Substitutions in an antibody Fv modelled against a Bacillales DUF669 domain-containing protein

The target was a DUF669 domain-containing protein from Bacillales: MAIKLNLNQEVKEAPQQIKAGEYEVTATNFDTKVVGDKNVISFEYEIRDDVEQEFQGRKIFQDDFFCTEKALWKIENASIAAGFTEEESEFEKYTEWAKAFLNKKLRLVVKYEEANNGKEYLRVKYYNKSRVAPPAPVDIDESELPF

The starting Fv, numbered sequentially along each chain, was: VH: EVQLVQSGAEVKKPGASVKVSCKASGYSFDDGFMYWVRQAPGQGLEWIGEIYPSSGGTNFNEKFKSRATLTVDTSTSTAYLELSSLRSEDTAVYYCARWESPGYWGQGTLVTVSS VL: DIQMTQSPSSLSASVGDRVTITCKASQNIDSVLAWFQQKPGKAPKGLIRSASTLQSGVPSRFSGSGSGTDFTLTISSLQPEDFATYYCQQDLLTPDTFGQGTKVEIK

Backbone model:
């Protein structure tokens, strides 16, 4: 397998480990997988770069949503935090929910857990509504338009 | 409906071990942290540790780390706390809890350690 | 370890009173602070998560505020069922820690 090196750039430093804390994020990607006999939707988030916070642009990986009725509480919590409306309250498939959750903005609390191998993994602990106000609605009075 | 139902009261001698169970129903066991907290008679709440059932990952209060084991059986949706080398000061009500929205606590398990 | 200090340790109040309980963290915990209510012989009950988010089924007379190190639980009009012990908890940084509790008693 051939590799191609980009040698026209500065030497990059390893990125700092994301600290446990609260972050304003966008849900940016998901994949599907099977764990045991259960379907799982695995989300990735990006720490927003339009909000003053540490670790802007960094990714939080592997937030798993089990696609079962008993696990709906987690989907519901994430959806409430993401500001889902009544029009976004019914889905034929879990992947349709996942597509609706893409690009949503919310506030995560993340904390490390220690695995049996001693390695630490960053996990989403809580889903909260974003505290960043959306842009004010632009009220355009048509009588004020130049034409 | 979410419920956390714990095993019954236990009486133990110093030096023994105890294993408290916490069965979850109406809730996906795989998707959140399960917390263990105890409360000695007339005292406040003390966090023992937590486990994420799908990975088995844990965090412990260092006070308990050498004597406490947290495990899960996902097929029965049951979490376990095992505390070894019991002492009289381990006499307490032991709670399992899920602290998310919605948050739930088990009914508590009294463990009495006396000679 | 993060020490959580509640004030007051106890208070006496009458039905209808406004009650305020404070909780101070020994270092910044962002807004990752919870409030619990516990009655004698019962398991604690969650009231508020993430400093200000009211839990499902909790009456609107309960409210929480604060961030960083200073947090407040308010009961706007105390009811007979609110006489209990209240605990704050941080669960951002290991180990999770509780305040020592505030007992709210009938005057």
């Amino acid at each position: 397998m051939a590799i191609k090196l980009n040698l026209n750039q500065e030497v990059k430093e390893a990125p700092q480990q994301i600290k446990a804390g609260e972050y304003e994020v966008t849900a940016t990607n998901f994949d599907t997988k099977v764990v045991g006999d259960k379907n799982v939707i695995s989300f990735e988030y990006e720490i927003r770069d339009d909000v003053e916070q540490e670790f802007q642009g960094r990714k939080i990986f592997q937030d798993d949503f089990f696609c079962t009725e008993k696990a709906l509480w987690k989907i519901e919590n994430a959806s409430i935090a993401a500001g889902f409306t009544e029009e976004e309250s019914e889905f034929e498939k879990y992947t349709e929910w996942a597509k609706a959750f893409l690009n949503k903005k919310l506030r995560l609390v993340v904390k490390y857990e220690e695995a049996n191998n001693g390695k630490e993994y960053l996990r989403v602990k809580y889903y909260n509504k974003s505290r960043v106000a959306p842009p004010a609605p632009v009220d355009i009075d048509e009588s004020e338009l130049p034409f | 409906e979410v419920q956390l139902v714990q095993s019954g009261a236990e009486v133990k001698k110093p030096g023994a071990s105890v294993k408290v169970s916490c069965k979850a129903s109406g809730y996906s066991f795989d998707d959140g942290f399960m917390y263990w907290v105890r409360q000695a008679p007339g005292q406040g709440l003390e966090w023992i540790g937590e486990i994420y059932p799908s990975s088995g990952g844990t965090n412990f209060n260092e006070k308990f780390k050498s004597r406490a084991t947290l495990t899960v059986d996902t097929s029965t949706s049951t979490a376990y706390l095992e505390l070894s080398s019991l002492r009289s000061e381990d006499t307490a009500v032991y709670y399992c809890a899920r602290w998310e929205s919605p948050g739930y606590w088990g009914q508590g398990t009294l463990v009495t350690v006396s000679s | 370890d993060i020490q959580m200090t509640q004030s007051p340790s106890s208070l006496s109040a009458s039905v209808g009173d406004r009650v305020t309980i404070t909780c101070k963290a020994s270092q910044n915990i962002d807004s990752v602070l919870a409030w619990f209510q516990q009655k004698p012989g019962k398991a604690p009950k969650g009231l508020i998560r993430s400093a200000s988010t009211l839990q499902s089924g909790v009456p609107s007379r309960f409210s929480g505020s604060g961030s960083g190190t200073d947090f407040t639980l308010t009961i706007s009009s105390l009811q007979p069922e609110d006489f209990a012990t209240y605990y704050c908890q941080q669960d951002l940084l290991t180990p999770d820690t509780f305040g020592q509790g505030t007992k709210v008693e009938i005057k």

All structures and binding outcomes here are computed predictions, with no affinity measurements behind them.

Trial 1 combined heavy G32E with light S31A. The glycine grazed target W73, and the serine hydrogen-bonded to target E22 and R131. Predicted binding was far weaker. Alanine kept only a backbone bond to E22, the glutamate made no new contact, and heavy E100 left W73. Either removing the hydroxyl or replacing a flexible glycine could have been responsible.

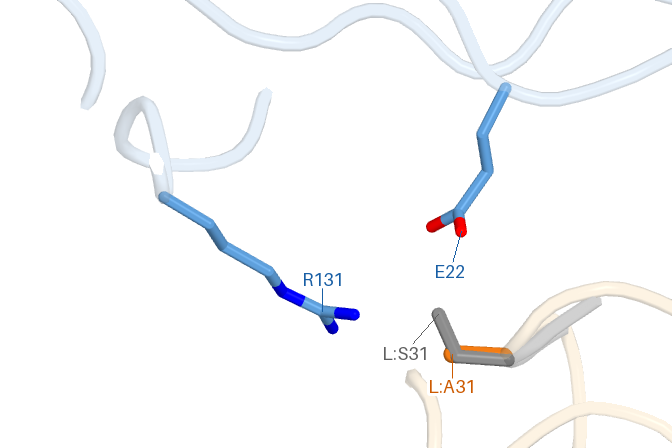
Light S31A with target E22 and R131, showing the old side chain in gray, the new in orange and target residues in blue. These views use one predicted model apiece and draw its polar contacts as dashes; the text counts only contacts that most of the models share.

Trial 2 paired heavy S101P, at a serine that brushed target N77, with light S31R, at the serine bonded to E22 and R131. The pair was predicted to weaken binding. Proline packed on target W73, and arginine formed a salt bridge with E22 but lay near the positive target residues R107 and R131. Repulsion may have contributed, as may the loss of a salt bridge between heavy E50 and target K125.

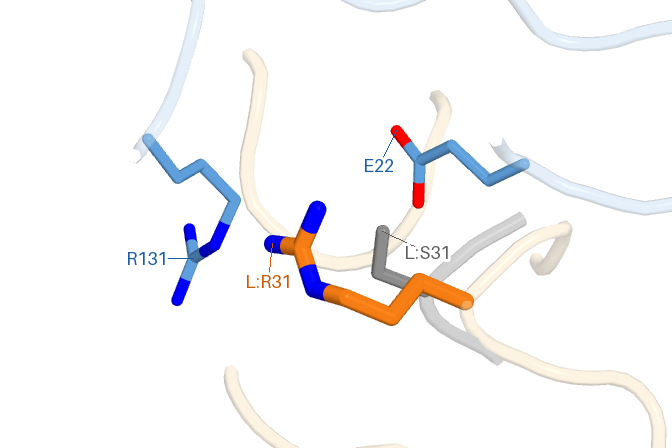
Light S31R with target E22 and R131.

Trial 3 introduced heavy S101I and light D30F. The serine had little contact with target N77, while the aspartate bonded to the backbone of target E22 but sat near its negative charge. Predicted binding improved, and this design became the current lead. Isoleucine made a backbone hydrogen bond to N77, and phenylalanine lay against target G21 and E22. Relief of charge repulsion and added packing were plausible reasons, though neither substitution was tested alone.

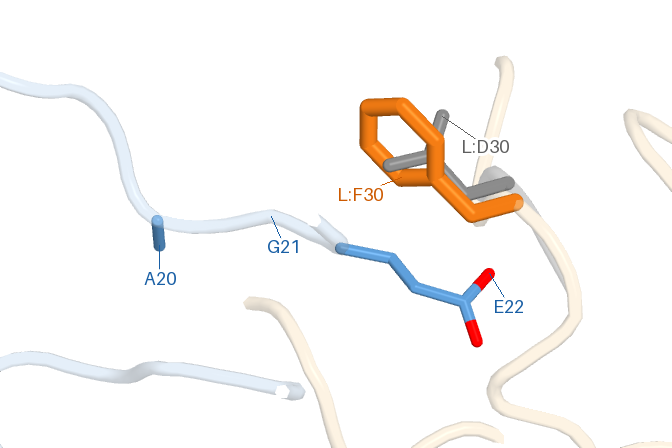
Light D30F with target A20, G21 and E22.

In trial 4, heavy D30E lengthened an aspartate that formed a salt bridge with target K38. Predicted binding was essentially unchanged. Glutamate preserved the bridge and touched target F66, suggesting that either acid suited the site.

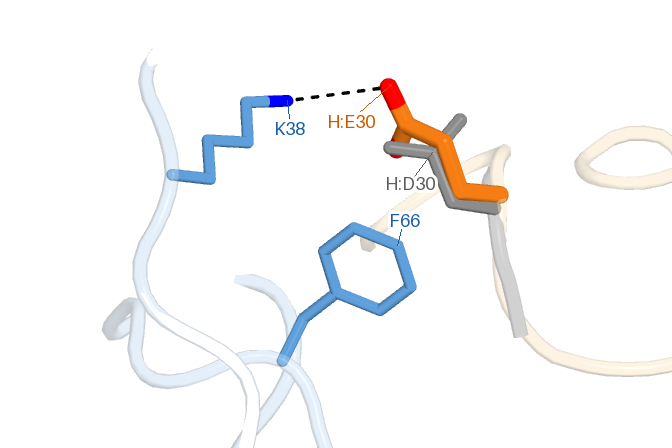
Heavy D30E with target K38 and F66.

Trial 5 made heavy Y35W and light V32T. The tyrosine packed against and hydrogen-bonded to target K125, and the valine rested on target V109. This variant was predicted to bind worse than the current lead. Tryptophan found no stable contact, and light D91 lost its backbone bond to K125 while gaining a salt bridge to target K111. Threonine still met V109. The larger ring may have disturbed the K125 site, or the new hydroxyl may have suited a nonpolar neighbor poorly.

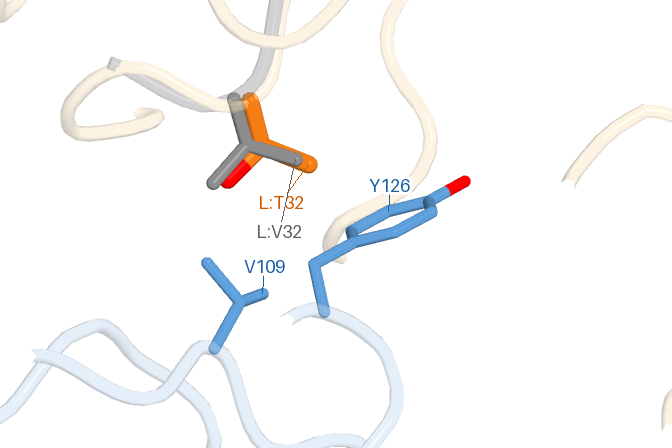
Light V32T with target V109 and Y126.

Trial 6 tested light L92F, at a CDR-L3 leucine lying against target A20 and G21. Predicted binding was greatly reduced. Phenylalanine reached the same residues, but light F30 lost contact with G21. The two rings may have competed for limited space.

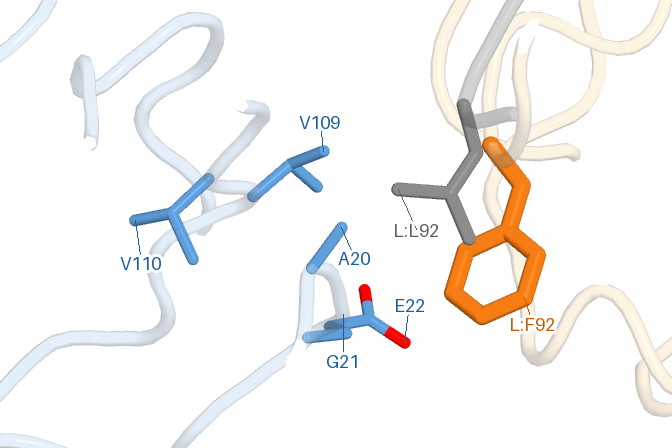
Light L92F with target A20, G21, E22, V109 and V110.

In trial 7, heavy Y27E replaced a tyrosine that only skimmed target K70 and W73. The calculation showed no clear preference. Glutamate packed on W73 without forming a salt bridge to K70, consistent with a peripheral position.

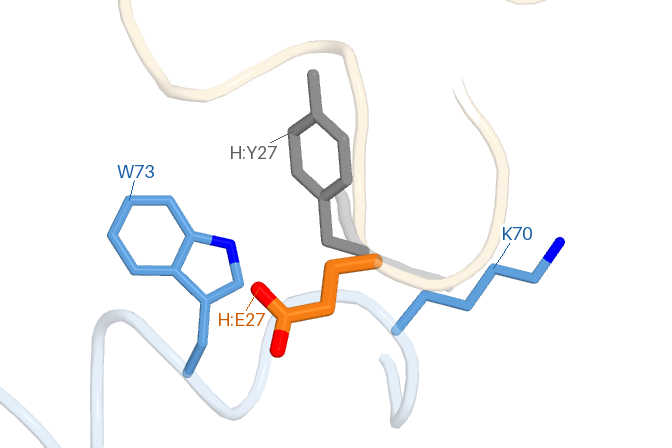
Heavy Y27E with target K70 and W73.

Trial 8 examined light D91F. This aspartate formed a salt bridge with target K125, hydrogen-bonded to target Y126 and made backbone bonds to K111 and K125. The substitution was strongly disfavored by the calculation. The variant could not be placed reliably on the target, so its contacts were unknown. A bulky, uncharged ring presumably could not sustain this polar network.

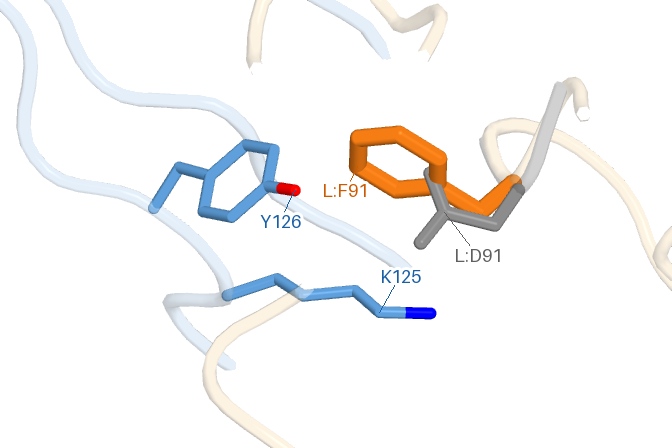
Light D91F with target K125 and Y126.

Trial 9 combined heavy D30G and light D96H, at aspartates that formed salt bridges with target K38 and K111, respectively. Predicted binding was weaker. Glycine made no lasting contact, histidine offered K111 only a hydrogen bond, and heavy Y35 no longer packed on target K125. Losing the charge pairs was a likely cause, although their separate costs were unresolved.

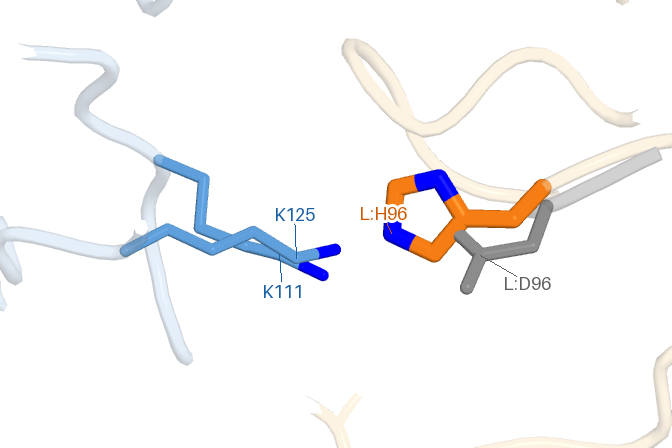
Light D96H with target K111 and K125.

Trial 10 made heavy Y27F and heavy S28G. The tyrosine lay at the fringe of target K70 and W73, while the serine packed on K70 and A71 and shared a backbone hydrogen bond with K70. Predicted binding stayed about the same. Phenylalanine remained marginal, and glycine gave up the packing but kept the bond, which needs no side chain.

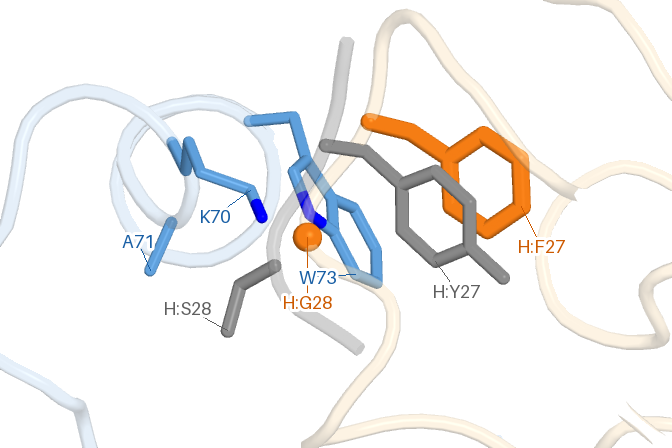
Heavy S28G and Y27F with target K70, A71 and W73.

Trial 11 paired heavy Y27F with heavy S28Y, at the same two positions beside target K70. The design was predicted to bind about as well as the current lead. Y28 retained the backbone bond and extended its packing to target F66. Heavy D31 gained a salt bridge to target K74, while heavy D30 lost its bridge to K38, so gains and losses may have canceled.

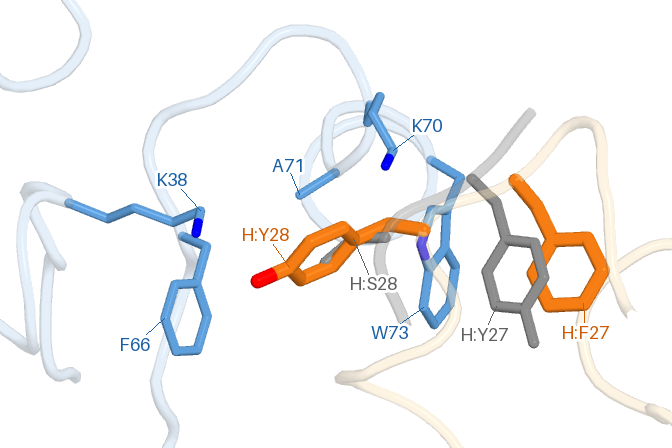
Heavy S28Y and Y27F with target K38, F66, K70, A71 and W73.

Trial 12 introduced heavy F33W and light D91I. The phenylalanine packed on target E113 and R123, and the aspartate held target K125 and Y126 through polar contacts. The combination was predicted to weaken binding greatly. Tryptophan kept both partners, whereas isoleucine merely packed on Y126. Light D96 gained a salt bridge to K125, and heavy Y35 lost its hydrogen bond there. Given trial 8, removal of the aspartate was the likelier cause.

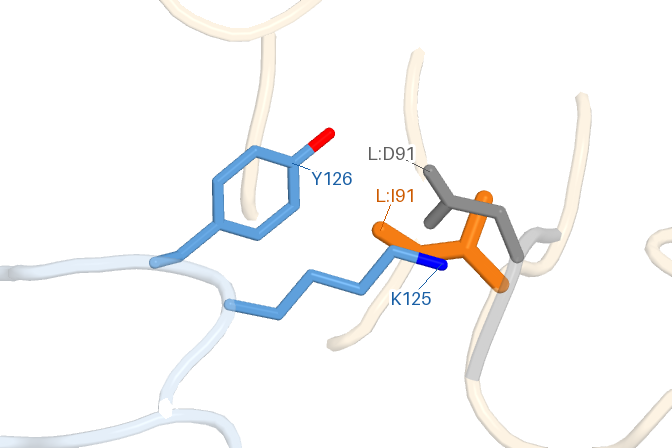
Light D91I with target K125 and Y126.

Trial 13 made heavy I101T and light F30V. The isoleucine bonded through its backbone to target N77, and the phenylalanine covered target G21 and E22. Predicted binding was reduced. Threonine kept the N77 bond, but valine reached only E22, and light S31 lost its backbone bond to that residue. Poorer coverage by valine was a plausible explanation, though an effect of threonine could not be excluded.

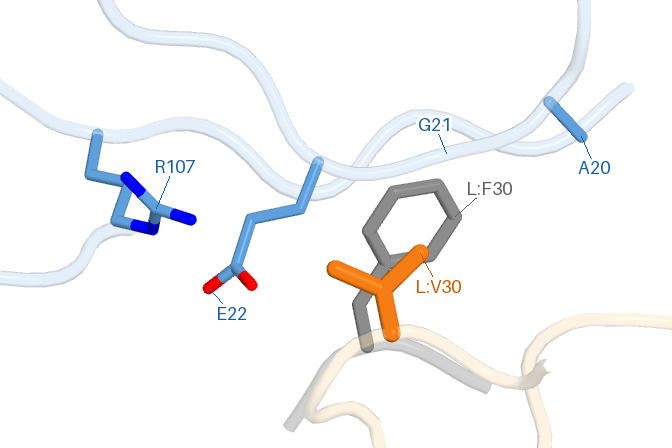
Light F30V with target A20, G21, E22 and R107.

In trial 14, light L92Q replaced the leucine against target A20 and G21. The variant was predicted to bind far worse, and no dependable binding arrangement emerged. A polar amide probably suited this small nonpolar patch poorly. Together with L92F, this suggested that both shape and hydrophobicity mattered.

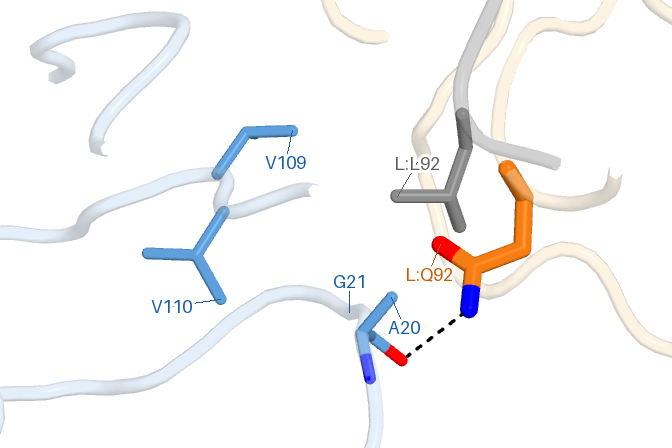
Light L92Q with target A20, G21, V109 and V110.

Trial 15 combined heavy Y27G, at the tyrosine grazing target K70 and W73, with heavy T58S, at a threonine bonded backbone to backbone with target E114. Predicted binding was effectively unchanged. Serine retained that bond and glycine remained marginal, although heavy D31 slipped off target F66. Neither original side chain appeared essential.

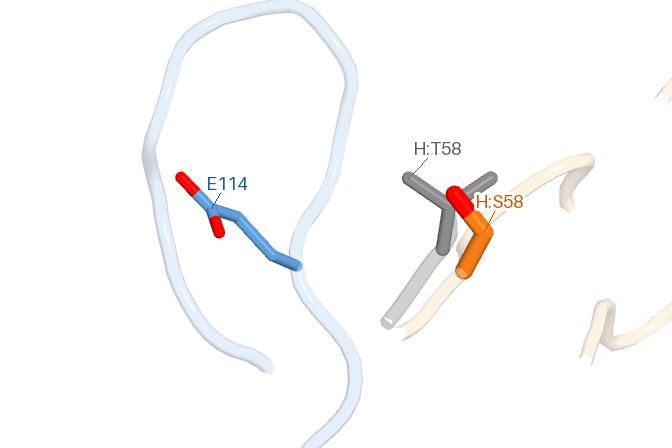
Heavy T58S with target E114.

Trial 16 tested heavy F33W alone, at the CDR-H1 ring lying against target E113 and R123. It was predicted to strengthen binding and became the current lead. Tryptophan kept both contacts, and heavy Y52 gained a hydrogen bond to target K74, while heavy Y35 lost its bond to K125. The broader ring may have covered the long E113 and R123 side chains more fully. This result also pointed to light D91I as the liability in trial 12.

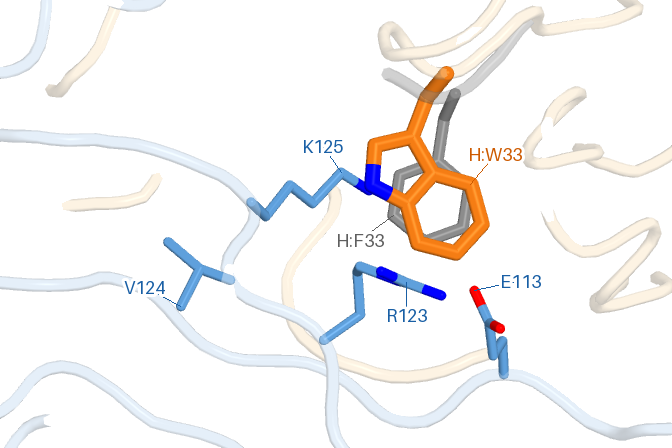
Heavy F33W with target E113, R123, V124 and K125.

The best design carried heavy F33W, heavy S101I and light D30F. It was predicted to bind far better than the starting Fv, with moderate confidence in the modelled interface. Its sequence was: VH: EVQLVQSGAEVKKPGASVKVSCKASGYSFDDGWMYWVRQAPGQGLEWIGEIYPSSGGTNFNEKFKSRATLTVDTSTSTAYLELSSLRSEDTAVYYCARWEIPGYWGQGTLVTVSS VL: DIQMTQSPSSLSASVGDRVTITCKASQNIFSVLAWFQQKPGKAPKGLIRSASTLQSGVPSRFSGSGSGTDFTLTISSLQPEDFATYYCQQDLLTPDTFGQGTKVEIK

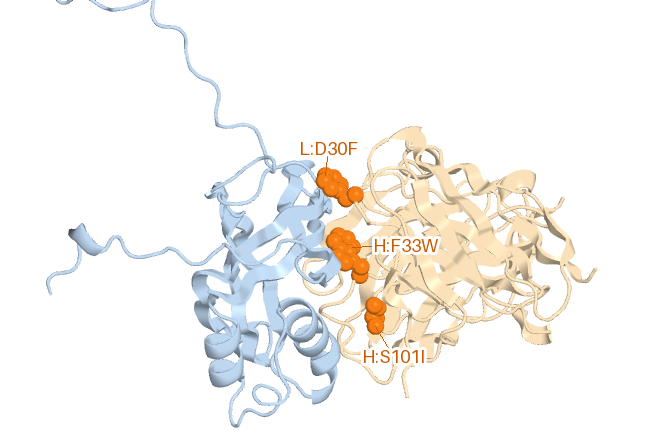
The final complex, with the target in pale blue, the binder in pale orange and side chains differing from the start as orange spheres.

Overall, the predictions favored acidic side chains facing target K111 and K125, most clearly light D91, supported by light D96 and heavy E50. They also favored leucine at light 92 against target A20 and G21, and tryptophan at heavy 33 against E113 and R123. Phenylalanine at light 30, beside target E22, and isoleucine at heavy 101, beside N77, were favored as a pair. Heavy 27, 28 and 58 tolerated change, the latter two keeping their backbone bonds, and heavy 30 accepted either acid.

The clearest changes to avoid were nonpolar replacements of light D91 and an aromatic or polar residue at light 92. On evidence from paired substitutions only, the predictions also favored keeping a small hydroxyl at light 31, valine at light 32, glycine at heavy 32 and tyrosine at heavy 35.